# A minibinder for a Mesorhizobium isochorismatase family protein

The binder covers a largely hydrophobic surface built from two target strands and the neighboring helices, with arginines around its rim. The target is an isochorismatase family protein, possibly a single domain of it, from an unclassified Mesorhizobium.

Target sequence: MIRSRDGIEIPASLAEWCDPRRTALVVYDMQVGICRQVAGAATIVERTGTVLEAARVAGMRVAFTRHLSLPRKWMGATQLRTAMAWQRRDSPDTVEPWFPRDAEATRIVPELEPPR

Starting binder, 77 residues: SFLKDLKYFPYNDNDKDGDFVLILAGPNPEGGIPFLILMQFDEDLFDEDDEEVREKLKKSIQKFLSKHFGDNHEIIF

Computed backbone of the complex, before any changes:
Amino acid sequence: MIRSRDGIEIPASLAEWCDPRRTALVVYDMQVGICRQVAGAATIVERTGTVLEAARVAGMRVAFTRHLSLPRKWMGATQLRTAMAWQRRDSPDTVEPWFPRDAEATRIVPELEPPR
Amino acid sequence: SFLKDLKYFPYNDNDKDGDFVLILAGPNPEGGIPFLILMQFDEDLFDEDDEEVREKLKKSIQKFLSKHFGDNHEIIF
């Protein structure tokens, strides 16, 4: 641990970050539709799988995140602005909900799902 | 080992939870696609395996994501 001038402690190494009693691994938005749009996604998914396996063997808590699109009528200014940028739209009226809860694009990539 | 490919991004939450976040192997946290996030908590948080612990973890993840990556995330355990 490294201590700041204000007495705040931070991990000094990755080994201190790997204590399963107090560390969680969060797999961020590794969704089919997002990975389809990212160059090098296959390598990213493969490396994520390696880290995920090591974390589970070590007994670390694991959580996944999914980005979800709100129905168009429920999107606020922030959601519309993000969607316009991602979809390259000039008007909020043309924004589409690319990641609804039940769509294939919204699913976590199957390479990272545990076997049944 | 997977540890030598990781990038450390220290983050102190002003909440009293003592959370630290490390964004691993991502292009950048503001506009990129972070692949993995390590969150570290006070040691006592994970000594028990019950719904209260799970809810605290979920809330901490949601708070971090809302602050840095926007809303509209679902957390799955």
């Amino acid at each position: 641990m490294i201590r700041s001038r204000d007495g705040i402690e931070i991990p000094a190494s990755l080994a201190e970050w790997c204590d399963p009693r107090r560390t969680a691994l969060v797999v961020y938005d590794m969704q089919v539709g997002i990975c389809r749009q990212v160059a090098g996604a296959a390598t990213i998914v493969e490396r994520t799988g390696t880290v995920l396996e090591a974390a589970r063997v070590a007994g670390m808590r694991v959580a996944f995140t999914r980005h979800l699109s709100l129905p168009r009528k429920w999107m606020g200014a922030t959601q519309l602005r993000t969607a316009m940028a991602w979809q390259r739209r000039d008007s909020p009226d043309t924004v589409e909900p690319w990641f609804p809860r039940d769509a294939e694009a919204t699913r976590i990539v199957p390479e990272l799902e545990p076997p049944r | 080992s997977f540890l030598k490919d990781l990038k450390y991004f220290p983050y102190n939450d002003n909440d009293k939870d003592g959370d630290f976040v490390l964004i691993l192997a991502g292009p950048n946290p503001e506009g990129g696609i972070p692949f993995l996030i390590l969150m570290q908590f006070d040691e006592d948080l994970f000594d028990e395996d019950d719904e209260e612990v799970r809810e605290k973890l979920k809330k901490s993840i949601q708070k971090f994501l809302s602050k840095h990556f926007g809303d509209n995330h679902e957390i799955i355990f």

All structures and binding effects here are computed, and would need experiments to confirm them. Each step mutates the baseline, the best binder so far, and is compared with it.

## The paired strands and their flanks

At the start, the binder's second strand pairs with the target backbone at Ala24, Val26 and Tyr28, and its third strand with Phe64 and Arg66. A binder helix lies on either side.

Step 1, N12T + P34A + Q40M + D47S, leaves predicted binding about the same. Binder residue 40 trades hydrogen bonds to target Arg22 and Thr23 for nonpolar contact with Trp17 and Cys18, while binder residue 34 lets go of target Tyr28. Gains and losses may cancel, and the starting design remains the baseline.

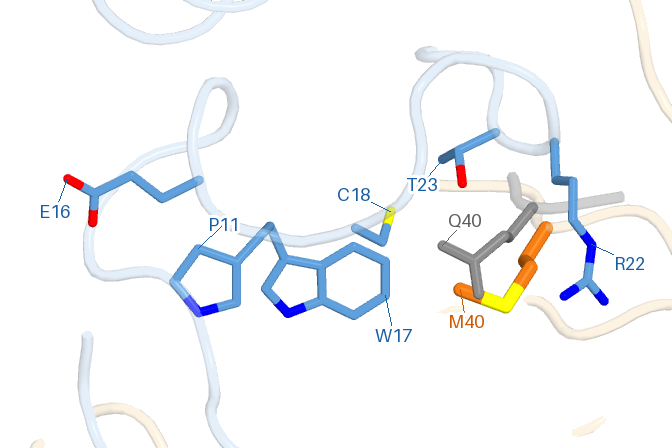
Q40M near target Trp17, Cys18, Arg22 and Thr23, with the old side chain gray, the new one orange and target residues blue. The close-ups each come from a single predicted structure, whose polar contacts are dashed; some don't hold up in repeat predictions, and the text doesn't count them.

In step 2, F2L + Y8E + F20N + M39A has no clear effect on the modelled interface. The pose shifts, and the binder loses contacts from residue 2 to target Ala54, from residue 20 to Pro11 and Trp17, and from residue 39 to Val26. Binder Ala39 still pairs with the backbone of target Ala24. The lost packing seems dispensable here, but nothing is carried forward.

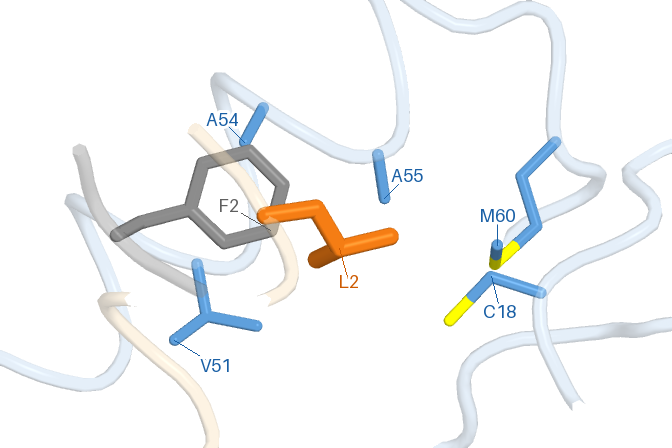
F2L near target Val51 and Ala54, with the old binder laid onto the new pose.

Step 3, I75R, is predicted to bind worse. Binder Ile75, in the third strand, rests against target Thr65, whereas arginine only grazes Phe64 and the pose moves. A long, charged side chain probably fits poorly where a compact, branched one sat.

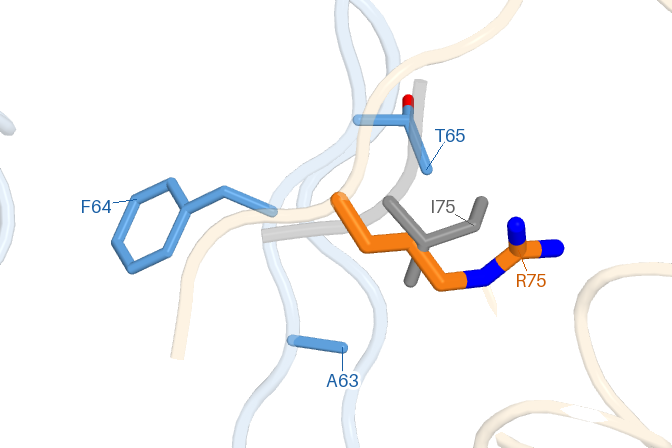
I75R beside target Ala63, Phe64 and Thr65.

The calculation strongly disfavors step 4, L3I + F20L + L38D + D49L. No reliable placement of the binder emerges, so only the old contacts can be read. Binder Leu38 sits against target Trp17 and Leu25, and burying an aspartate there is a likely cause, though the other mutations may contribute.

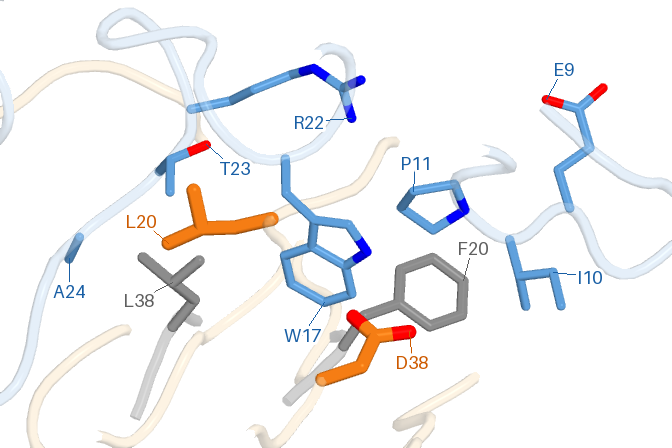
F20L and L38D near target Pro11 and Trp17, with the variant laid onto the earlier design's pose.

## The arginine rim and the strand ends

With F46N in step 5, the modelled interface improves. The phenylalanine in this binder loop lay across target Arg21, Arg22, Thr23, Ala24 and Arg61. Asparagine instead hydrogen-bonds to Arg61, while neighboring binder Leu45 settles against target Arg22 and Thr23 and takes over from binder Glu48 a backbone hydrogen bond to Arg61. A small polar residue appears to suit this charged rim better than a large ring. F46N joins the baseline.

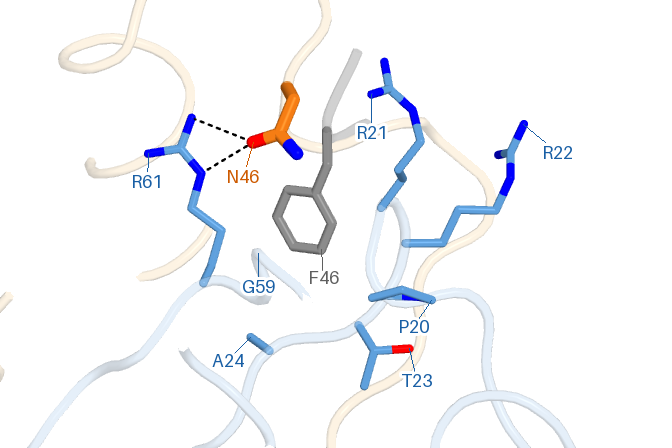
F46N among target Arg21, Arg22, Thr23 and Arg61.

Step 6, L6V + Y8E + R54K + I76V, is expected to leave affinity essentially unchanged. Binder Val76 keeps the backbone pairing with target Phe64 but no longer reaches Arg66, and binder residue 8 leaves target Ile8. R54K removes a close approach of like charges with target Arg61, without a net benefit in this combination. The baseline stays.

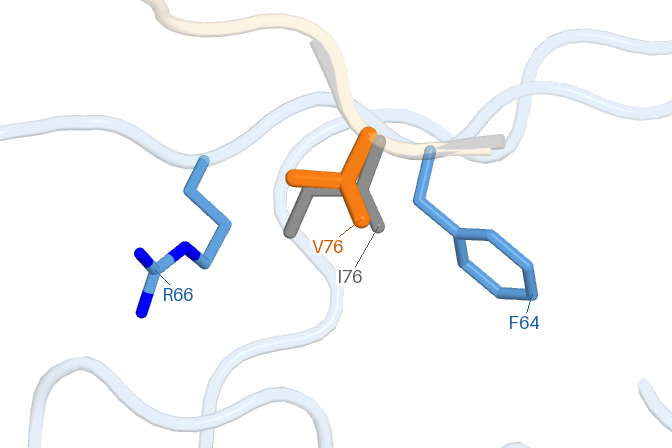
I76V next to target Phe64 and Arg66.

F35P, in step 7, is neither favored nor disfavored by the calculation. The binder's proline touches target Met30 and keeps a backbone hydrogen bond with Tyr28, presumably through its carbonyl, since proline has no amide hydrogen. Binder Leu36 loses contact with target Thr48. The mutation is not kept.

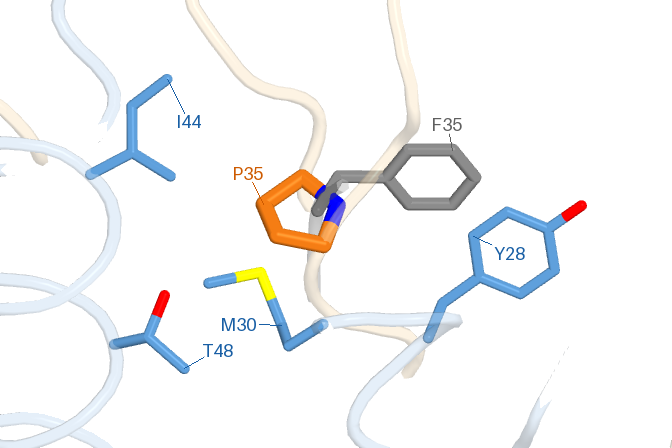
F35P near target Tyr28, Met30 and Ile44.

Step 8, L6I + L22M + G31I + D44Y, is predicted to bind about as well as the baseline and is set aside. Binder Tyr44 lies along target Arg21 and Arg22 in place of a salt bridge to Arg21, and binder residue 22 withdraws from target Ile10 and Trp17. Aromatic rings stack well with arginine, which may offset the losses.

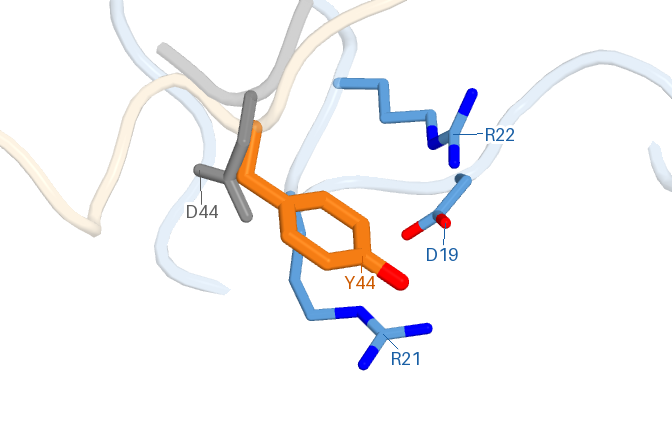
D44Y beside target Arg21 and Arg22.

## The Trp17 patch and the central sheet

The modelled interface is no better or worse with L3M in step 9. This residue in the binder's first helix exchanges contact with target Ile2 for Trp17. One hydrophobic contact seems as good as the other, and the baseline holds.

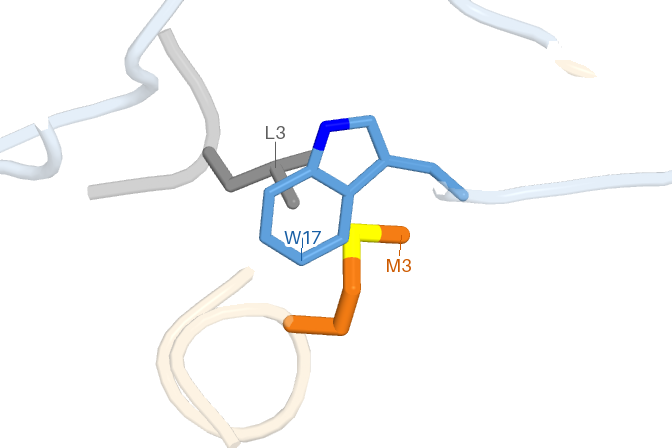
L3M near target Trp17, with the old binder laid onto the new pose.

Step 10, M39N + E43Q + I61R + E74Q, is expected to be a much weaker binder. The model cannot place it with any certainty. In the baseline, binder Met39 and Ile61 cover target Val26, and binder Glu74 forms salt bridges with target Arg66 and Arg101. Polar groups over the valine and the loss of that negative charge are both plausible causes.

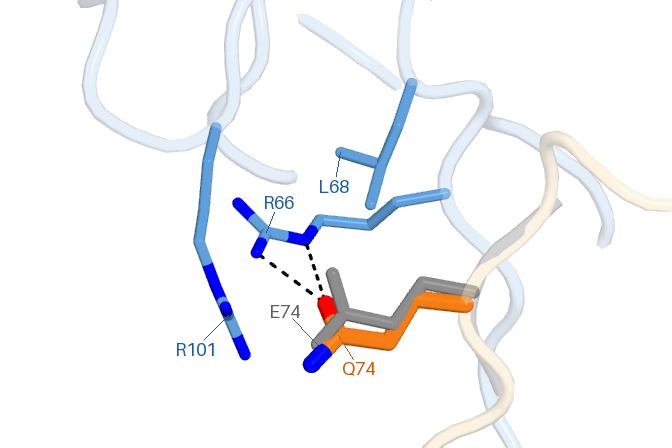
E74Q near target Arg66, Leu68 and Arg101.

L3A, in step 11, makes no real difference to predicted binding and is not retained. The binder's alanine has no lasting target contact, while binder Tyr8 now meets target Trp17. Together with step 9, this suggests that binder Leu3 contributes little.

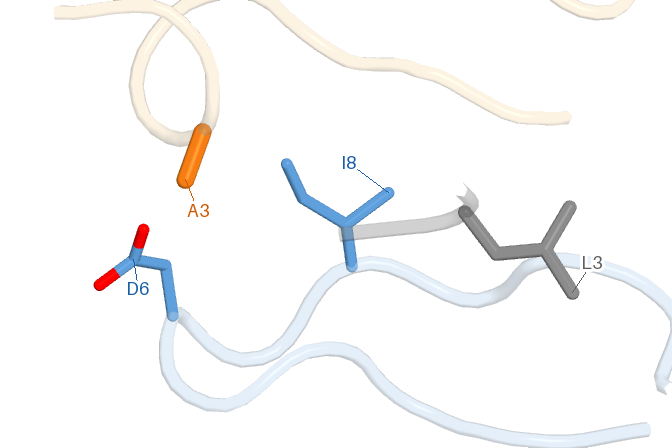
L3A with target Asp6 and Ile8, the old binder laid onto the new pose.

Step 12, L3E + F20P + Q40F + I76V, is expected to enhance affinity. Binder Phe40 nestles among target Met1, Pro11, Trp17 and Arg22, where glutamine made only glancing contacts, and binder Pro20 largely vacates Trp17. In the binder's first helix, Glu3 lies against target Leu14, Ala15 and Cys18, and Phe2 gains Cys18, Ala55 and Met60. Binder Val76 preserves its strand pairing. Fuller coverage of this hydrophobic patch is a reasonable explanation, although no mutation can be credited alone. The whole set enters the baseline.

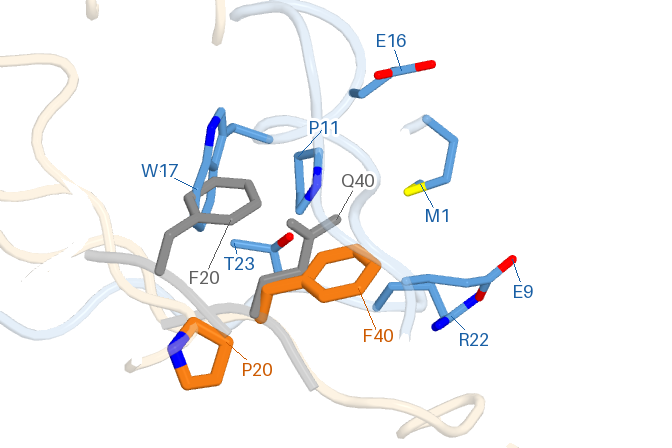
Q40F and F20P around target Met1, Pro11, Trp17 and Arg22.

The modelled interface deteriorates sharply in step 13, F9L + L22E + L38F + L45M. Binder residue 9 loses target Arg47, Thr48 and Val51, and residue 22 loses Trp17. The bulkier binder Phe38 reaches target Leu14 and Met60, while binder Phe2 comes away from Cys18, Ala54 and Ala55. The new ring may crowd out the first helix just as F9L weakens its other support.

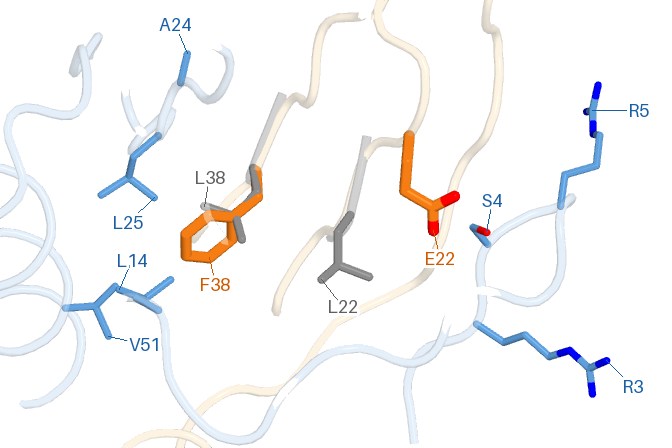
L38F and L22E near target Leu14, Leu25 and Val51.

Step 14, L38E + M39S + E43Q + E74F, is predicted to bind far worse. No dependable complex is obtained. As in step 4, an acid replaces binder Leu38, which sits against target Trp17, Thr23 and Leu25. As in step 10, binder residue 39 turns polar and Glu74 loses the charge that pairs with target Arg66 and Arg101. These repeats cast suspicion on those positions without separating their effects.

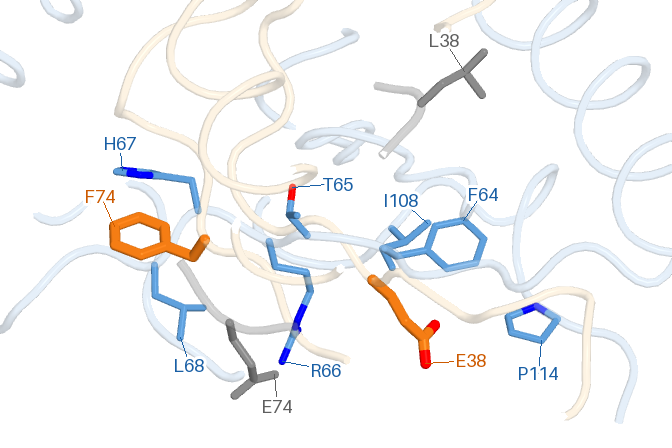
L38E and E74F, with target Arg66 and Leu68 among the residues drawn and the variant laid onto the earlier design's pose.

## The Tyr28 edge and the surrounding loops

Step 15, D15N + L22T + F35W + V53E, is expected to reduce affinity. Binder Trp35 spreads over target Met30, Cys35, Val38 and Ile44, but gives up side-chain contact with Tyr28 and seems to displace binder Pro34 and Leu36 from Met30. Binder Thr22 only brushes target Trp17, and binder Glu53 forms no salt bridge with target Arg61, which the valine touched. The larger ring's new contacts apparently do not make up for these losses.

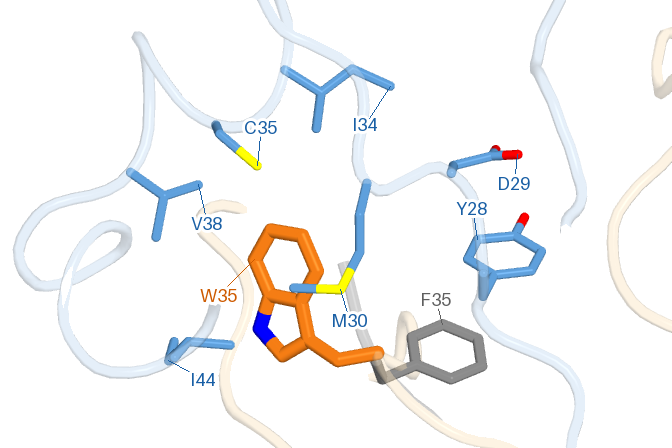
F35W among target Tyr28, Met30, Cys35, Val38 and Ile44.

L45Y + V53I + L65F + V76F, in step 16, is disfavored by the calculation. Binder Phe76 adds side-chain contact with target Phe64, Arg66 and Ile108, and binder residues 53 and 65 keep their partners. Binder Tyr45, however, loses the packing and backbone hydrogen bonds that leucine made with target Arg21 and Arg61. Loosening this loop may cost more than the added ring returns.

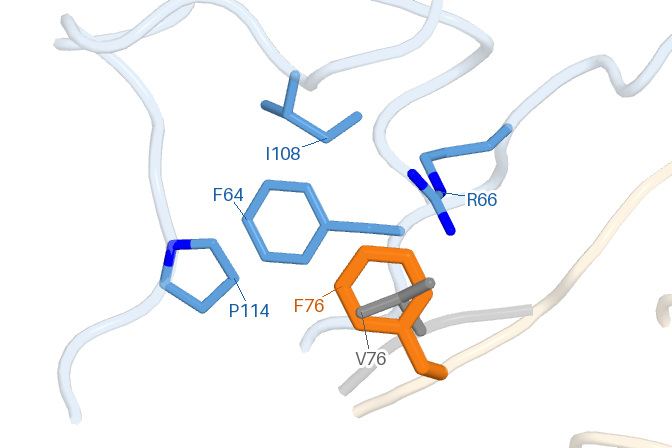
V76F near target Phe64, Arg66 and Ile108.

Step 17, I33P + M39A + F40H + D44N, is expected to be a weaker binder. Binder His40 stays against target Pro11, Trp17 and Arg22 and adds a hydrogen bond to the Arg22 backbone, but loses Met1. Binder Asn44 gives up the salt bridge to target Arg21. The pose shifts, taking binder Phe2 off target Ala54, Ala55 and Met60. The new hydrogen bond seems a poor exchange for the lost packing and charge pairing.

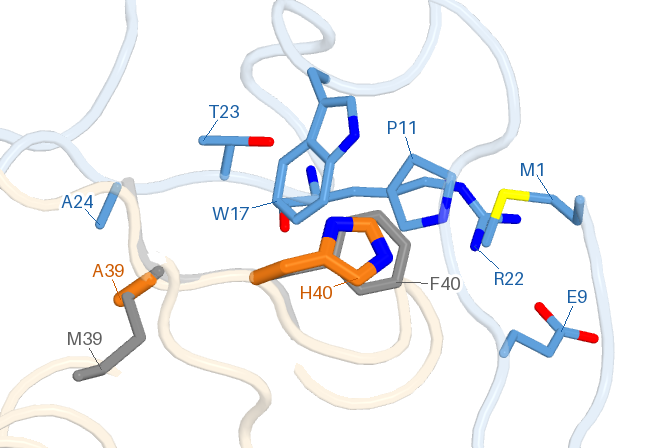
F40H and M39A near target Pro11, Trp17, Arg22 and Ala24.

In step 18, F35P is predicted to bind worse than the present baseline. Binder Pro35 keeps a backbone bond with target Tyr28 and touches Met30 and Ile44, but the side-chain contact with Tyr28 goes. Binder Pro34 and Leu36 also leave target Met30, and binder Ile37 leaves Val26. The same mutation was neutral in step 7, when binder Phe35 was not resting on Tyr28, so its cost appears to depend on the surrounding design.

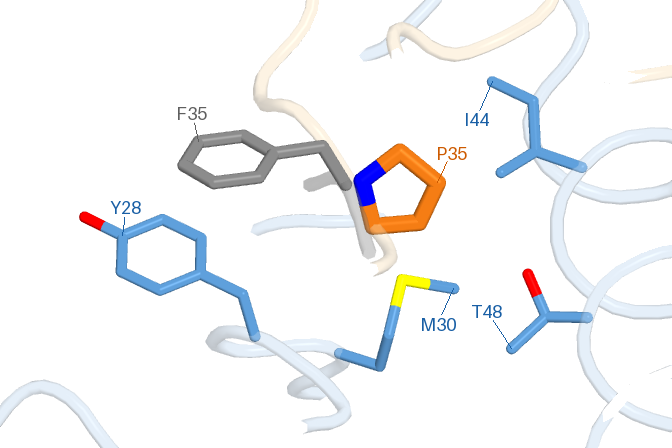
F35P beside target Tyr28, Met30 and Ile44.

The modelled interface deteriorates with F35Y in step 19. The binder's tyrosine keeps the backbone pairing, but its ring moves from target Tyr28 to Ile44. Farther away, binder Asp5 gains a salt bridge with target Arg47, while binder Phe2 loses Cys18, Ala54 and Ala55. The contacts do not show why one hydroxyl has such distant effects.

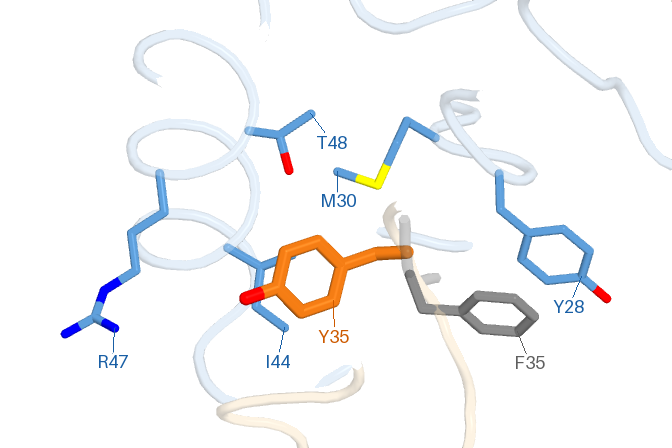
F35Y near target Tyr28, Ile44 and Thr48.

## The complete interface

The best design is the one from step 12, carrying L3E + F20P + Q40F + F46N + I76V. It is predicted to bind far better than the start, and its interface is modelled with confidence.

Final binder: SFEKDLKYFPYNDNDKDGDPVLILAGPNPEGGIPFLILMFFDEDLNDEDDEEVREKLKKSIQKFLSKHFGDNHEIVF

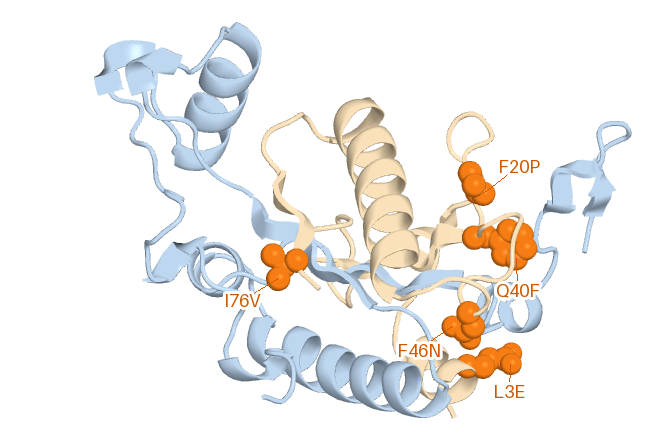
The whole final complex, with the target pale blue, the binder pale orange and side chains that differ from the start as orange spheres.

The predictions favor a binder that pairs with both target strands, through binder residues 35, 37, 39 and 41 on one side and 74 and 76 on the other. Hydrophobic side chains cover the center. Binder Leu36 and Leu38 meet target Leu25, Ile37 and Ile61 meet Val26, and Ile75 meets Thr65. At binder position 35, phenylalanine against target Tyr28 is preferred to proline or tyrosine once the other final mutations are present.

On the target's helical flank, the favored arrangement has binder Phe40 against Pro11 and Trp17, Phe2 against Cys18, Ala55 and Met60, and Phe9 against Thr48 and Val51. The rim suits polar partners, with asparagine at binder position 46, Asp44 facing target Arg21, and Glu74 facing Arg66 and Arg101. Binder Leu45 holds its loop against target Arg21 and Arg61. Much of this evidence comes from combined mutations, so individual preferences are tentative.

The calculations argue against arginine at binder position 75 and, less directly, against acids or extra bulk at 38, polar residues at 39 and 61, and removing the charge at 74. Added contacts from a larger side chain are not favored when neighboring residues lose their own hold on the target.